# Sequence Changes in a Minibinder Against a 2'-5' RNA Ligase Family Protein

Target, a bacterial 2'-5' RNA ligase family protein: MKPKNITVLVMPVSVFPALQAFREAEMIKPTRILGPHVSILGPLAPGDVTESVIARLAEAVRPHRPICAVLPQFCVFPDVPVLYLSVYPVAPFEALREVALRVISDHQPTFEAPVFHLSLGLGFELRELPELMCRAHSQLDSLLPLETTLGELLLADRIDGVWHVRETFPLGQ

Starting binder, a 68-residue minibinder: MTLKEEIKKFLKENPLTEEEAEELIVDFLEFPGFPGDLESPFEKFLYEMVKKYPWEDIKKGIFEYLKQ

The predicted pose of the binder on its target:
């Protein structure tokens, strides 16, 4: 059975090859993942993002400046087996998410505050977490606090298990 | 209601194969910070279940049910 088709809006973090190498080792299906990124919105059905939505999204994100982000520390979600880097400041990411929600129009405003993050590993057993943290510190600690400028939003589709970038929206114009 | 009873009720109403459940679990774990964005009934079910039960017990119970 092929995985369902989905669409996401993400900001890529592609300047740090060690992040992707670590993610390829620690994510469940490494051959089918996007490169390192911070999610803004998704998963969505691909048909929910039409050409008119894309045009409106491009216009709506244009006044937003690139985000000067810091990813300072390893974190684990309390209820699910996901290791991640936290992301700060939160407000610019929230602003982009709010723009995306307004443009796509079908999303309800009654969601919990999002946790913006960069995933490093998922699907591990809880007993494996101490060793996973040791590998994370050994391989990545010298990069932290990770400082990067995120200057684009990507619309990406996973179709039949394969990711494709449908559109790129540069910020800071 | 017990964990096994909740899983049985959900999966009788929303049948899945083991392969489908595995794929949806990967998707669920890829979007942990945005629970309001989940669209599938199974991912929404998982989101509610992790509030009540440890993840490993939920996963074990699902696959025990699906293998019978």
């Amino acid at each position: 059975m092929k995985p369902k088709n989905i669409t996401v809006l993400v900001m890529p973090v592609s300047v740090f090859p060690a992040l992707q190498a670590f993610r390829e080792a620690e994510m469940i299906k490494p051959t089918r993942i996007l490169g390192p990124h911070v999610s803004i919105l998704g998963p969505l059905a691909p048909g929910d993002v039409t050409e008119s939505v894309i045009a409106r999204l491009a216009e709506a994100v244009r006044p937003h400046r690139p985000i000067c982000a810091v990813l300072p520390q390893f974190c684990v979600f309390p209820d699910v087996p996901v290791l991640y880097l936290s992301v700060y400041p939160v407000a610019p990411f929230e602003a982009l998410r709010e723009v995306a929600l307004r443009v796509i129009s079908d999303h309800q405003p009654t969601f919990e505050a999002p946790v913006f993050h960069l995933s490093l590993g998922l699907g591990f057993e809880l007993r494996e977490l101490p060793e996973l943290m040791c590998r994370a510190h050994s391989q990545l600690d010298s990069l932290l606090p990770l400082e990067t400028t995120l200057g684009e939003l990507l619309l990406a589709d996973r179709i039949d298990g394969v990711w494709h970038v449908r559109e790129t929206f540069p910020l800071g114009q | 209601m017990t964990l096994k009873e909740e899983i049985k009720k959900f999966l009788k109403e929303n049948p899945l194969t083991e392969e489908e459940a595995e794929e949806l679990i990967v998707d669920f774990l890829e979007f942990p910070g945005f629970p309001g964005d989940l669209e599938s009934p199974f991912e929404k079910f998982l989101y509610e279940m992790v509030k009540k039960y440890p993840w490993e017990d939920i996963k074990k119970g699902i696959f025990e049910y699906l293998k019978q």

All structures and binding effects reported here were computed from models; none was measured.

## P32Y+E43G

The effect of P32Y+E43G on binding was predicted to be favorable. Residue 32 opens the loop after the binder's second helix. P32 had rested against target F77, V82 and H117; Y32 lay against F77 and V80. E43, in the third helix, had formed a salt bridge with target K4, and G43 made no contact. Nearby, L16, E20 and L24 of the binder gained contacts with target M1, K2 and P3, respectively. The larger aromatic side chain at 32 probably suited the hydrophobic patch, though the two mutations were not separated. Both were carried into the working design.

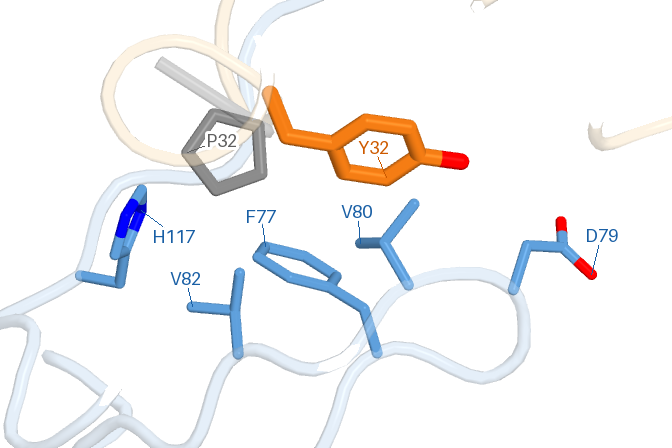
Close-up of P32Y, with the old side chain in gray, the new one in orange and target residues F77, D79, V80, V82 and H117 in blue. Here and below, any dashes link polar atoms that lie close in one sampled model; the text goes by what most predictions agree on, which may be fewer bonds.

## L38Q+E39K+E48K

L38Q+E39K+E48K was predicted to render the binder more potent at binding the target than the working design. In the loop, L38 had leaned on target P43, a contact Q38 gave up. E39 had touched nothing, whereas K39 came lightly against target D106, H107 and Q108. Residue 48, in the third helix, made no contact before or after. Elsewhere, binder K51 gained a salt bridge with target D79. The positive charge of K39 near acidic D106 may have helped, but the mutations were tested only together. All three were retained.

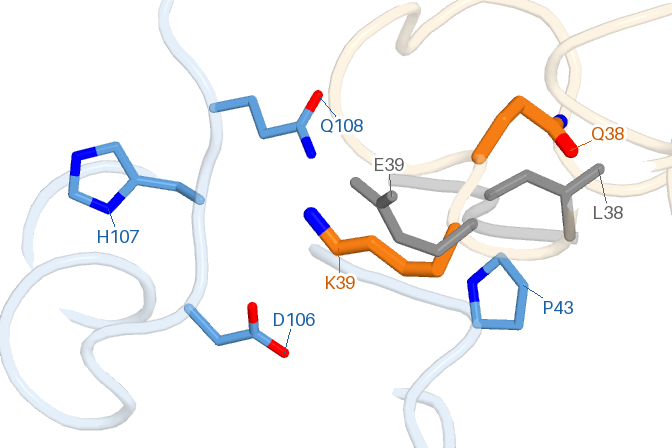
Close-up of L38Q and E39K, with target residues P43, D106, H107 and Q108.

## Y32I+G33M

Against the working design, the Y32I+G33M variant was predicted to lose heavily on affinity. Y32 had combined packing against target F77 and V80 with a hydrogen bond to D79; I32 kept the packing only. G33, the next loop residue, had paired backbone to backbone with target V115. M33 lost that hydrogen bond, although its side chain reached F77, V115 and H117. Binder F28, V50 and K51 also lost contacts with V80 or D79. The added hydrophobic contact probably did not repay the lost hydrogen bonds. Neither mutation was kept.

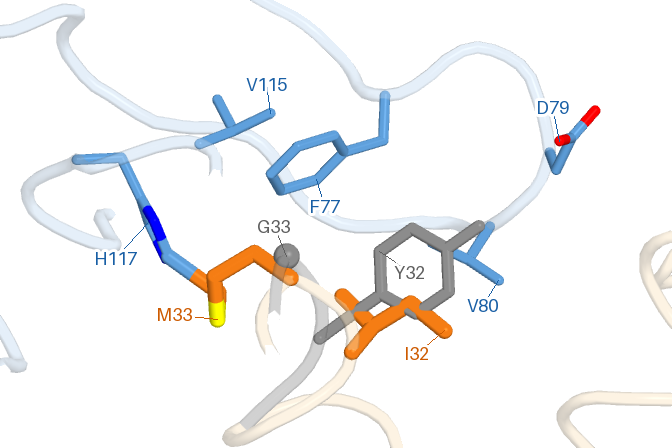
Close-up of Y32I and G33M, with target residues F77, D79, V80, V115 and H117.

## D37H+K44M+E56L

As a result of D37H+K44M+E56L, affinity toward the target was predicted to be largely lost. D37, in the loop, had formed a salt bridge with target R97 and a side-chain hydrogen bond to the backbone of G42. H37 kept only a slight contact with P43. In the fourth helix, E56 had hydrogen-bonded to the backbone of target L126; L56 merely grazed E125. Residue 44 was free of the target throughout. Losing the negative charge opposite R97 is a likely contributor, but E56L may share the blame. The working design was unchanged.

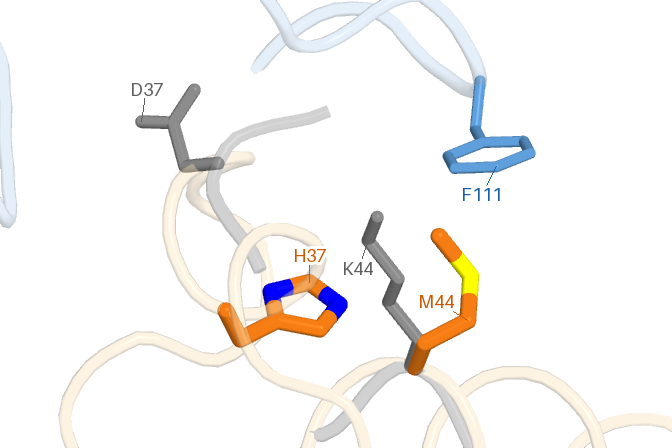
Close-up of D37H and K44M, with the old binder laid onto the new pose and target residue F111 drawn.

## D27E+L29N+K51E

For D27E+L29N+K51E, the model expected binding to fall. In the second helix, E27 preserved D27's salt bridge with target R158. L29 had covered target V80, P81, V82 and L122, while N29 reached only V82 and L122. In the third helix, E51 lost the salt bridge that K51 had made with D79. Gains included a salt bridge from binder E30 to R158, but Y47, V50 and E56 each lost a contact. Polar asparagine was probably a poor match for the hydrophobic patch under residue 29. The earlier residues stayed.

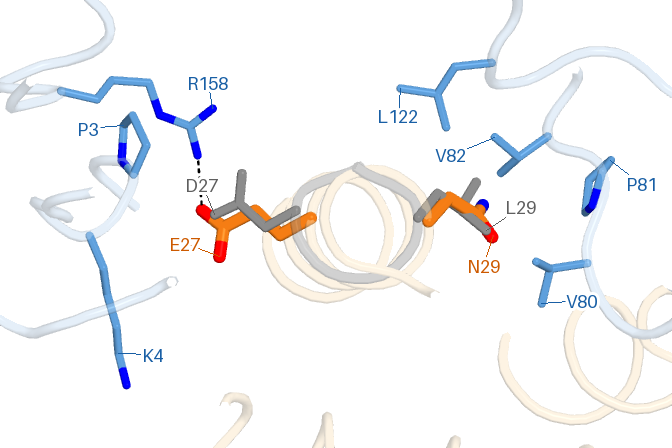
Close-up of D27E and L29N, with target residues P3, K4, V80, P81, V82, L122 and R158.

## E23V+E30T+D37F

The effect of E23V+E30T+D37F on binding was predicted to be detrimental. On the second helix, V23 stayed against target P3 as E23 had, and T30 retained a faint contact with L122 while losing one with T31. The clearest change was in the loop: F37 sat against P43 but lost D37's salt bridge with R97 and its hydrogen bond to the G42 backbone. An aromatic ring cannot replace a negative charge facing arginine, which may explain the decline. None of the three was adopted.

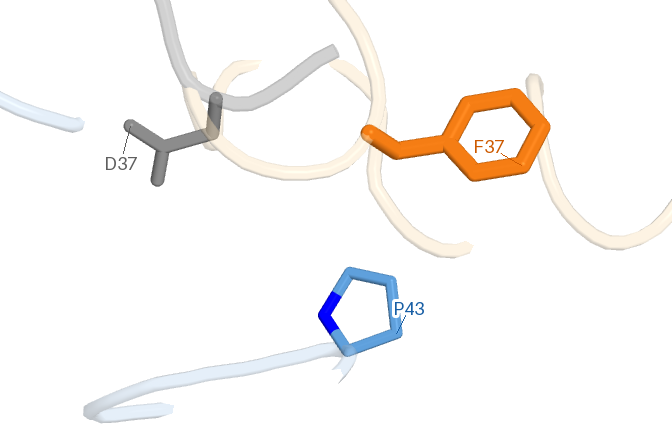
Close-up of D37F, with the old binder laid onto the new pose and target residue P43 drawn.

## F31Y+F34L+K44F

F31Y+F34L+K44F was predicted to leave the binder about as potent at binding the target as the working design. At the end of the second helix, Y31 held F31's contacts with target I6, V8 and P43, losing only G42. In the loop, F34 had met S39, R97, P114 and F116; L34 met S39, L41 and P114. Residue 44 remained out of contact. Both interface replacements preserved sizeable, largely hydrophobic side chains, which is consistent with the small effect. With no advantage predicted, the working design stood.

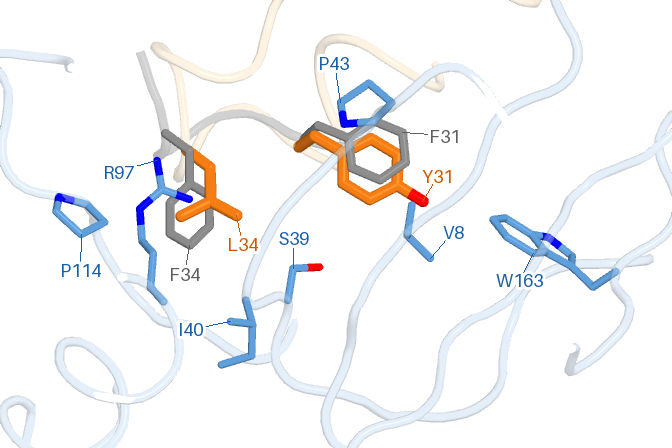
Close-up of F31Y and F34L, with target residues V8, S39, I40, P43, R97, P114 and W163.

## G33I+K39S

Against the working design, the G33I+K39S variant was predicted to lose on affinity. I33 gained packing against target F77 and V115 but lost G33's backbone hydrogen bond with V115. S39 exchanged K39's light contacts with D106, H107 and Q108 for a hydrogen bond to K4. Binder Y32 also left F77, and D37 lost its contacts with G42. The bulkier side chain at 33 may have disturbed the loop's backbone pairing, though K39S could have contributed. Both mutations were dropped.

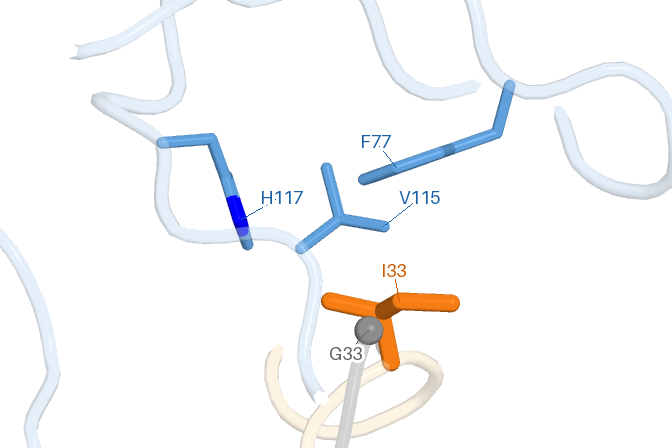
Close-up of G33I, with target residues F77, V115 and H117.

## F42L+G43S+I58V

As a result of F42L+G43S+I58V, affinity toward the target was predicted to be neither gained nor lost to any clear extent. Residues 42 and 43 lie in the third helix and residue 58 in the fourth. None contacted the target before or after mutation, and no other contact changed. Modest substitutions away from the interface would be expected to matter little. The working design was left as it was.

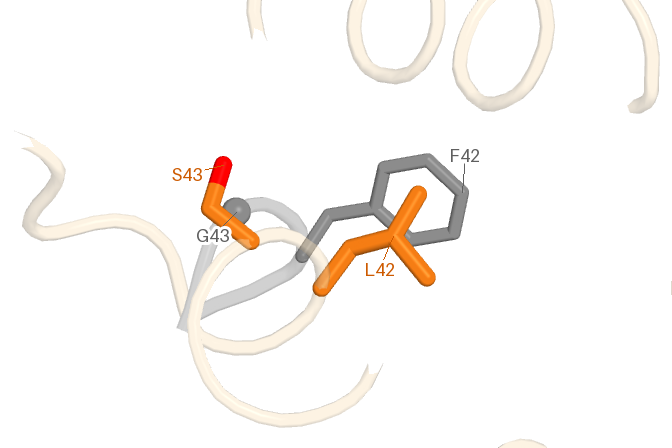
Close-up of F42L and G43S, with no target residue near enough to be drawn.

## E23L+S40D+I62V

For E23L+S40D+I62V, the model expected binding to rise. On the second helix, E23 had rested against target P3; L23 covered both M1 and P3. At the end of the loop, S40 had made no contact, whereas D40 formed a salt bridge with target K4. Residue 62, in the fourth helix, was clear of the target in both cases. Binder Y47 lost its hydrogen bond to E112. Better hydrophobic cover and the new charge pair are both plausible causes, but they were not isolated. All three mutations entered the working design.

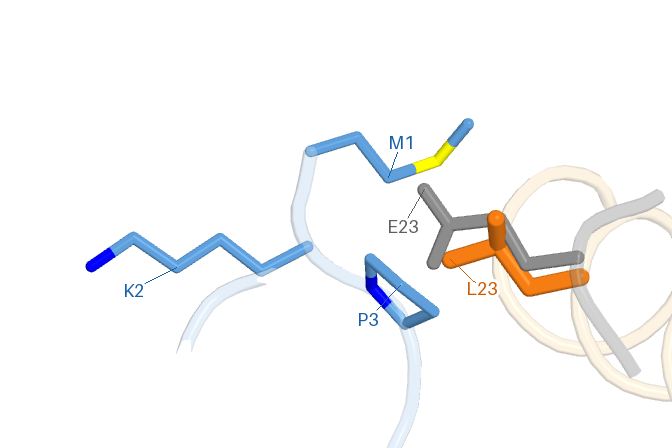
Close-up of E23L, with target residues M1, K2 and P3.

## E19R+F31Y+D37E

The effect of E19R+F31Y+D37E on binding was predicted to be detrimental. At the start of the second helix, E19 had packed against target M1; R19 made only light contact with M1 and P30. Y31 again matched F31's contacts. E37 lay against L41 and G42 without D37's salt bridge to R97 or hydrogen bond to G42. The D40–K4 salt bridge disappeared too. Glutamate has aspartate's charge but a longer side chain, which may not fit this site as well. The mutations were not carried forward.

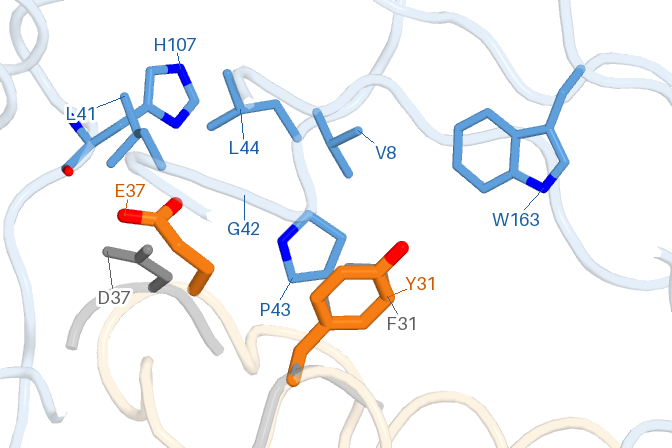
Close-up of F31Y and D37E, with target residues V8, L41, G42, P43, L44, H107 and W163.

## G33Y+P35N+D40E

G33Y+P35N+D40E was predicted to render the binder far less potent at binding the target than the working design. Y33 lost the backbone pairing with V115 and took over the D79 and V80 contacts previously made by Y32. N35 left target E112 for L41 and R97, and E40 reduced D40's salt bridge with K4 to a slight contact. The whole binder shifted, moving F31, Y32 and F34 onto different target residues. A bulky side chain in place of glycine may have forced this rearrangement. The previous loop was retained.

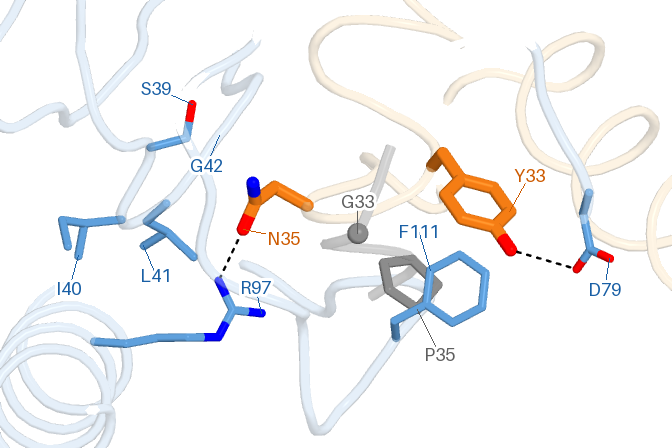
Close-up of G33Y and P35N, with the old binder laid onto the new pose and target residues S39, I40, L41, G42, D79, R97 and F111.

## K8E+D37E+K39S

Against the working design, the K8E+D37E+K39S variant was predicted to lose on affinity. Residue 8, in the first helix, and residue 39 made no lasting contact in either form. E37 lost D37's interactions with R97 and G42, leaving a faint contact with H107. Binder P35 moved from E112 to R97. The lost pairing at 37 is the most visible explanation, although the other charge changes cannot be excluded. The working design kept its original residues.

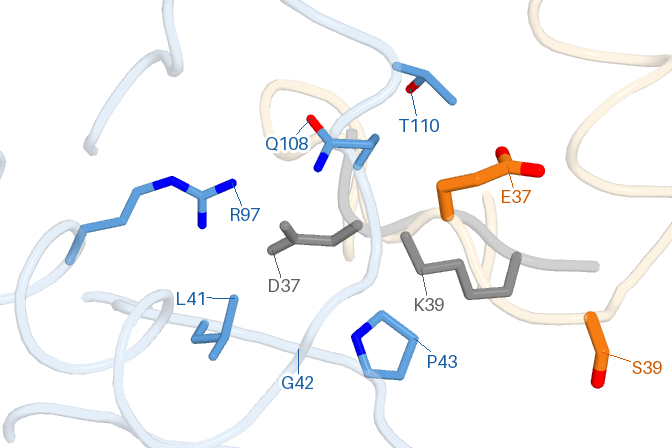
Close-up of D37E and K39S, with target residues L41, G42, P43, R97, Q108 and T110.

## E19L+D37T+K51I

As a result of E19L+D37T+K51I, affinity toward the target was predicted to be lost. L19 stayed against target M1, as E19 had. T37 gave up the R97 salt bridge and the G42 hydrogen bond, only brushing G42 and P43. I51 lost K51's salt bridges with D79 and E112. Replacing charged side chains with uncharged ones at 37 and 51 probably weakened the interface, with the shares unresolved. No mutation was retained.

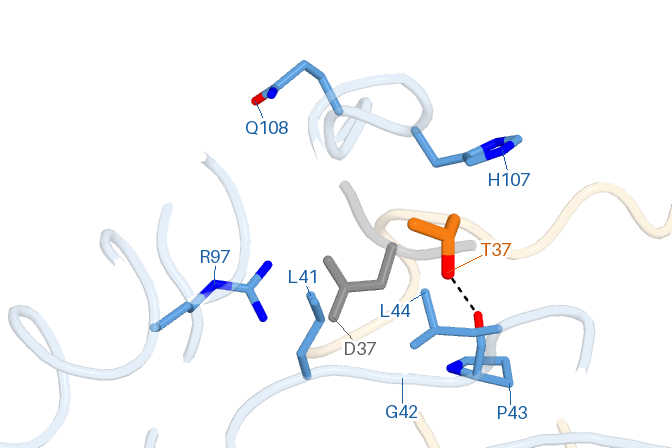
Close-up of D37T, with target residues L41, G42, P43, L44, R97, H107 and Q108.

## D27L+E30K

For D27L+E30K, the model expected binding to fall sharply. Both residues are in the second helix. D27 had formed a salt bridge with target R158, and E30 had lightly touched M27 and L122. The variant's placement on the target was too uncertain for its new contacts to be read. Leucine cannot pair with R158, a plausible cause, but E30K also reversed a charge. Both were rejected.

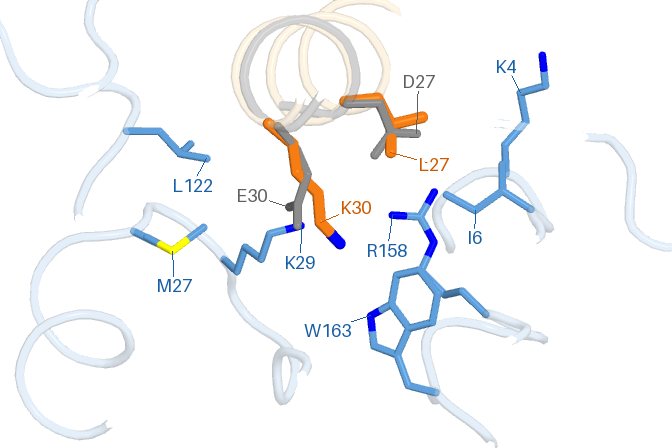
Close-up of D27L and E30K, with the variant laid onto the earlier design's pose and target residues K4, I6, M27, K29, L122, R158 and W163.

## D37E+E56L

The effect of D37E+E56L on binding was predicted to be detrimental. E37 only skimmed target G42, P43 and L101, again without the R97 salt bridge. L56 lost E56's hydrogen bond to the L126 backbone and retained a weak contact with E125. F31 gained G42, while P35 lost E112. The missing polar interactions probably outweighed that gain. The working design was kept.

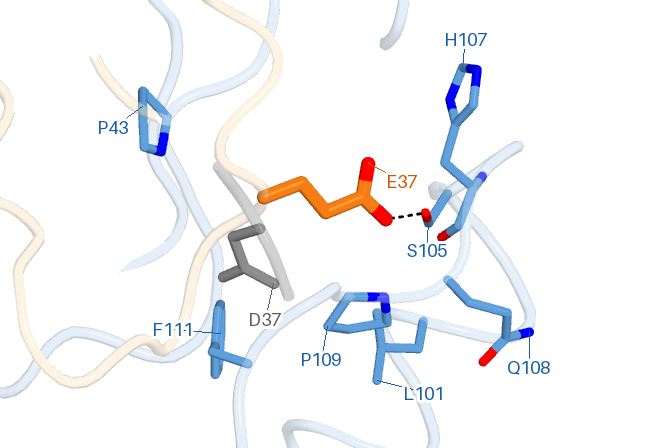
Close-up of D37E, with target residues P43, L101, S105, H107, Q108, P109 and F111.

## V26I+L29V+F31M

V26I+L29V+F31M was predicted to render the binder less potent at binding the target than the working design. All three residues lie on the second helix. I26 gained contacts with target K29 and P30. However, V29 reached only V80, where L29 had also covered P81, V82 and L122, and M31 kept P43 but lost I6 and V8. E56 also lost its contacts with L126. Reduced hydrophobic cover at 29 and 31 may account for the decline. None of the mutations was carried forward.

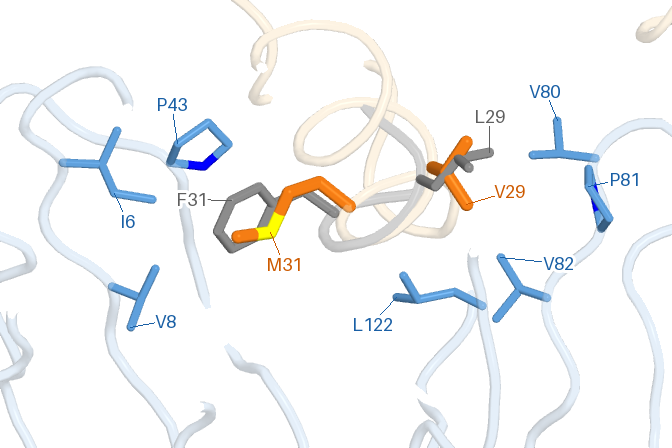
Close-up of L29V and F31M, with target residues I6, V8, P43, V80, P81, V82 and L122.

## Final design

The best design was the one reached with E23L+S40D+I62V, which also carried P32Y, E43G, L38Q, E39K and E48K. It was predicted to bind far better than the starting binder, with a confidently modelled interface.

Final binder: MTLKEEIKKFLKENPLTEEEAELLIVDFLEFYGFPGDQKDPFGKFLYKMVKKYPWEDIKKGVFEYLKQ

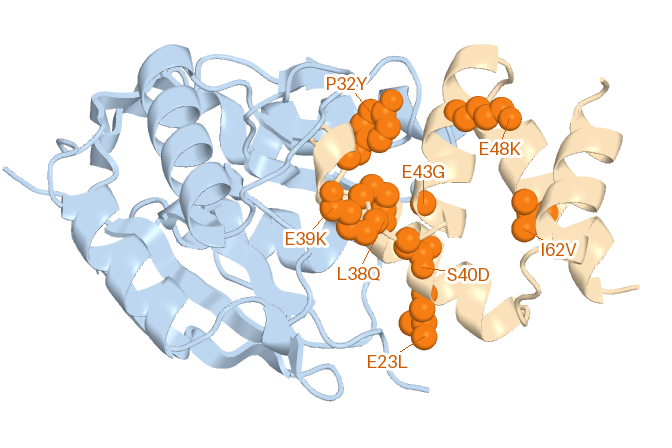
The whole final complex, with the target in pale blue, the binder in pale orange and side chains that differ from the start as orange spheres.

## What this target wants from a binder

The predictions favor a hydrophobic face on the binder's second helix: leucine at 23 against target M1 and P3, leucine at 29 across V80, P81, V82 and L122, and an aromatic residue at 31 against I6, V8 and P43. Tyrosine at 31 preserved most contacts, whereas methionine lost several. An acid at 27 can pair with R158; the variant with leucine there fared much worse, although E30K accompanied it.

In the following loop, tyrosine at 32 offers both packing and a hydrogen bond to D79. Glycine at 33 is favored because methionine, isoleucine and tyrosine all lost the backbone pairing with V115. At 34, phenylalanine and leucine both appeared acceptable. Aspartate at 37 is the most consistent preference: histidine, phenylalanine, threonine and glutamate all lost the R97 salt bridge, and every variant carrying them was predicted to be weaker. Each had companion mutations, so the size of the effect at 37 alone remains unknown. Aspartate at 40 suits K4.

Farther along, lysine at 51 complements D79 and E112, and glutamate at 56 can hydrogen-bond to the L126 backbone. What to avoid is bulk at 33, lost or lengthened acids at 37, and polar or smaller side chains at 29. Positions 42, 43 and 58, away from the target, appear tolerant of modest changes.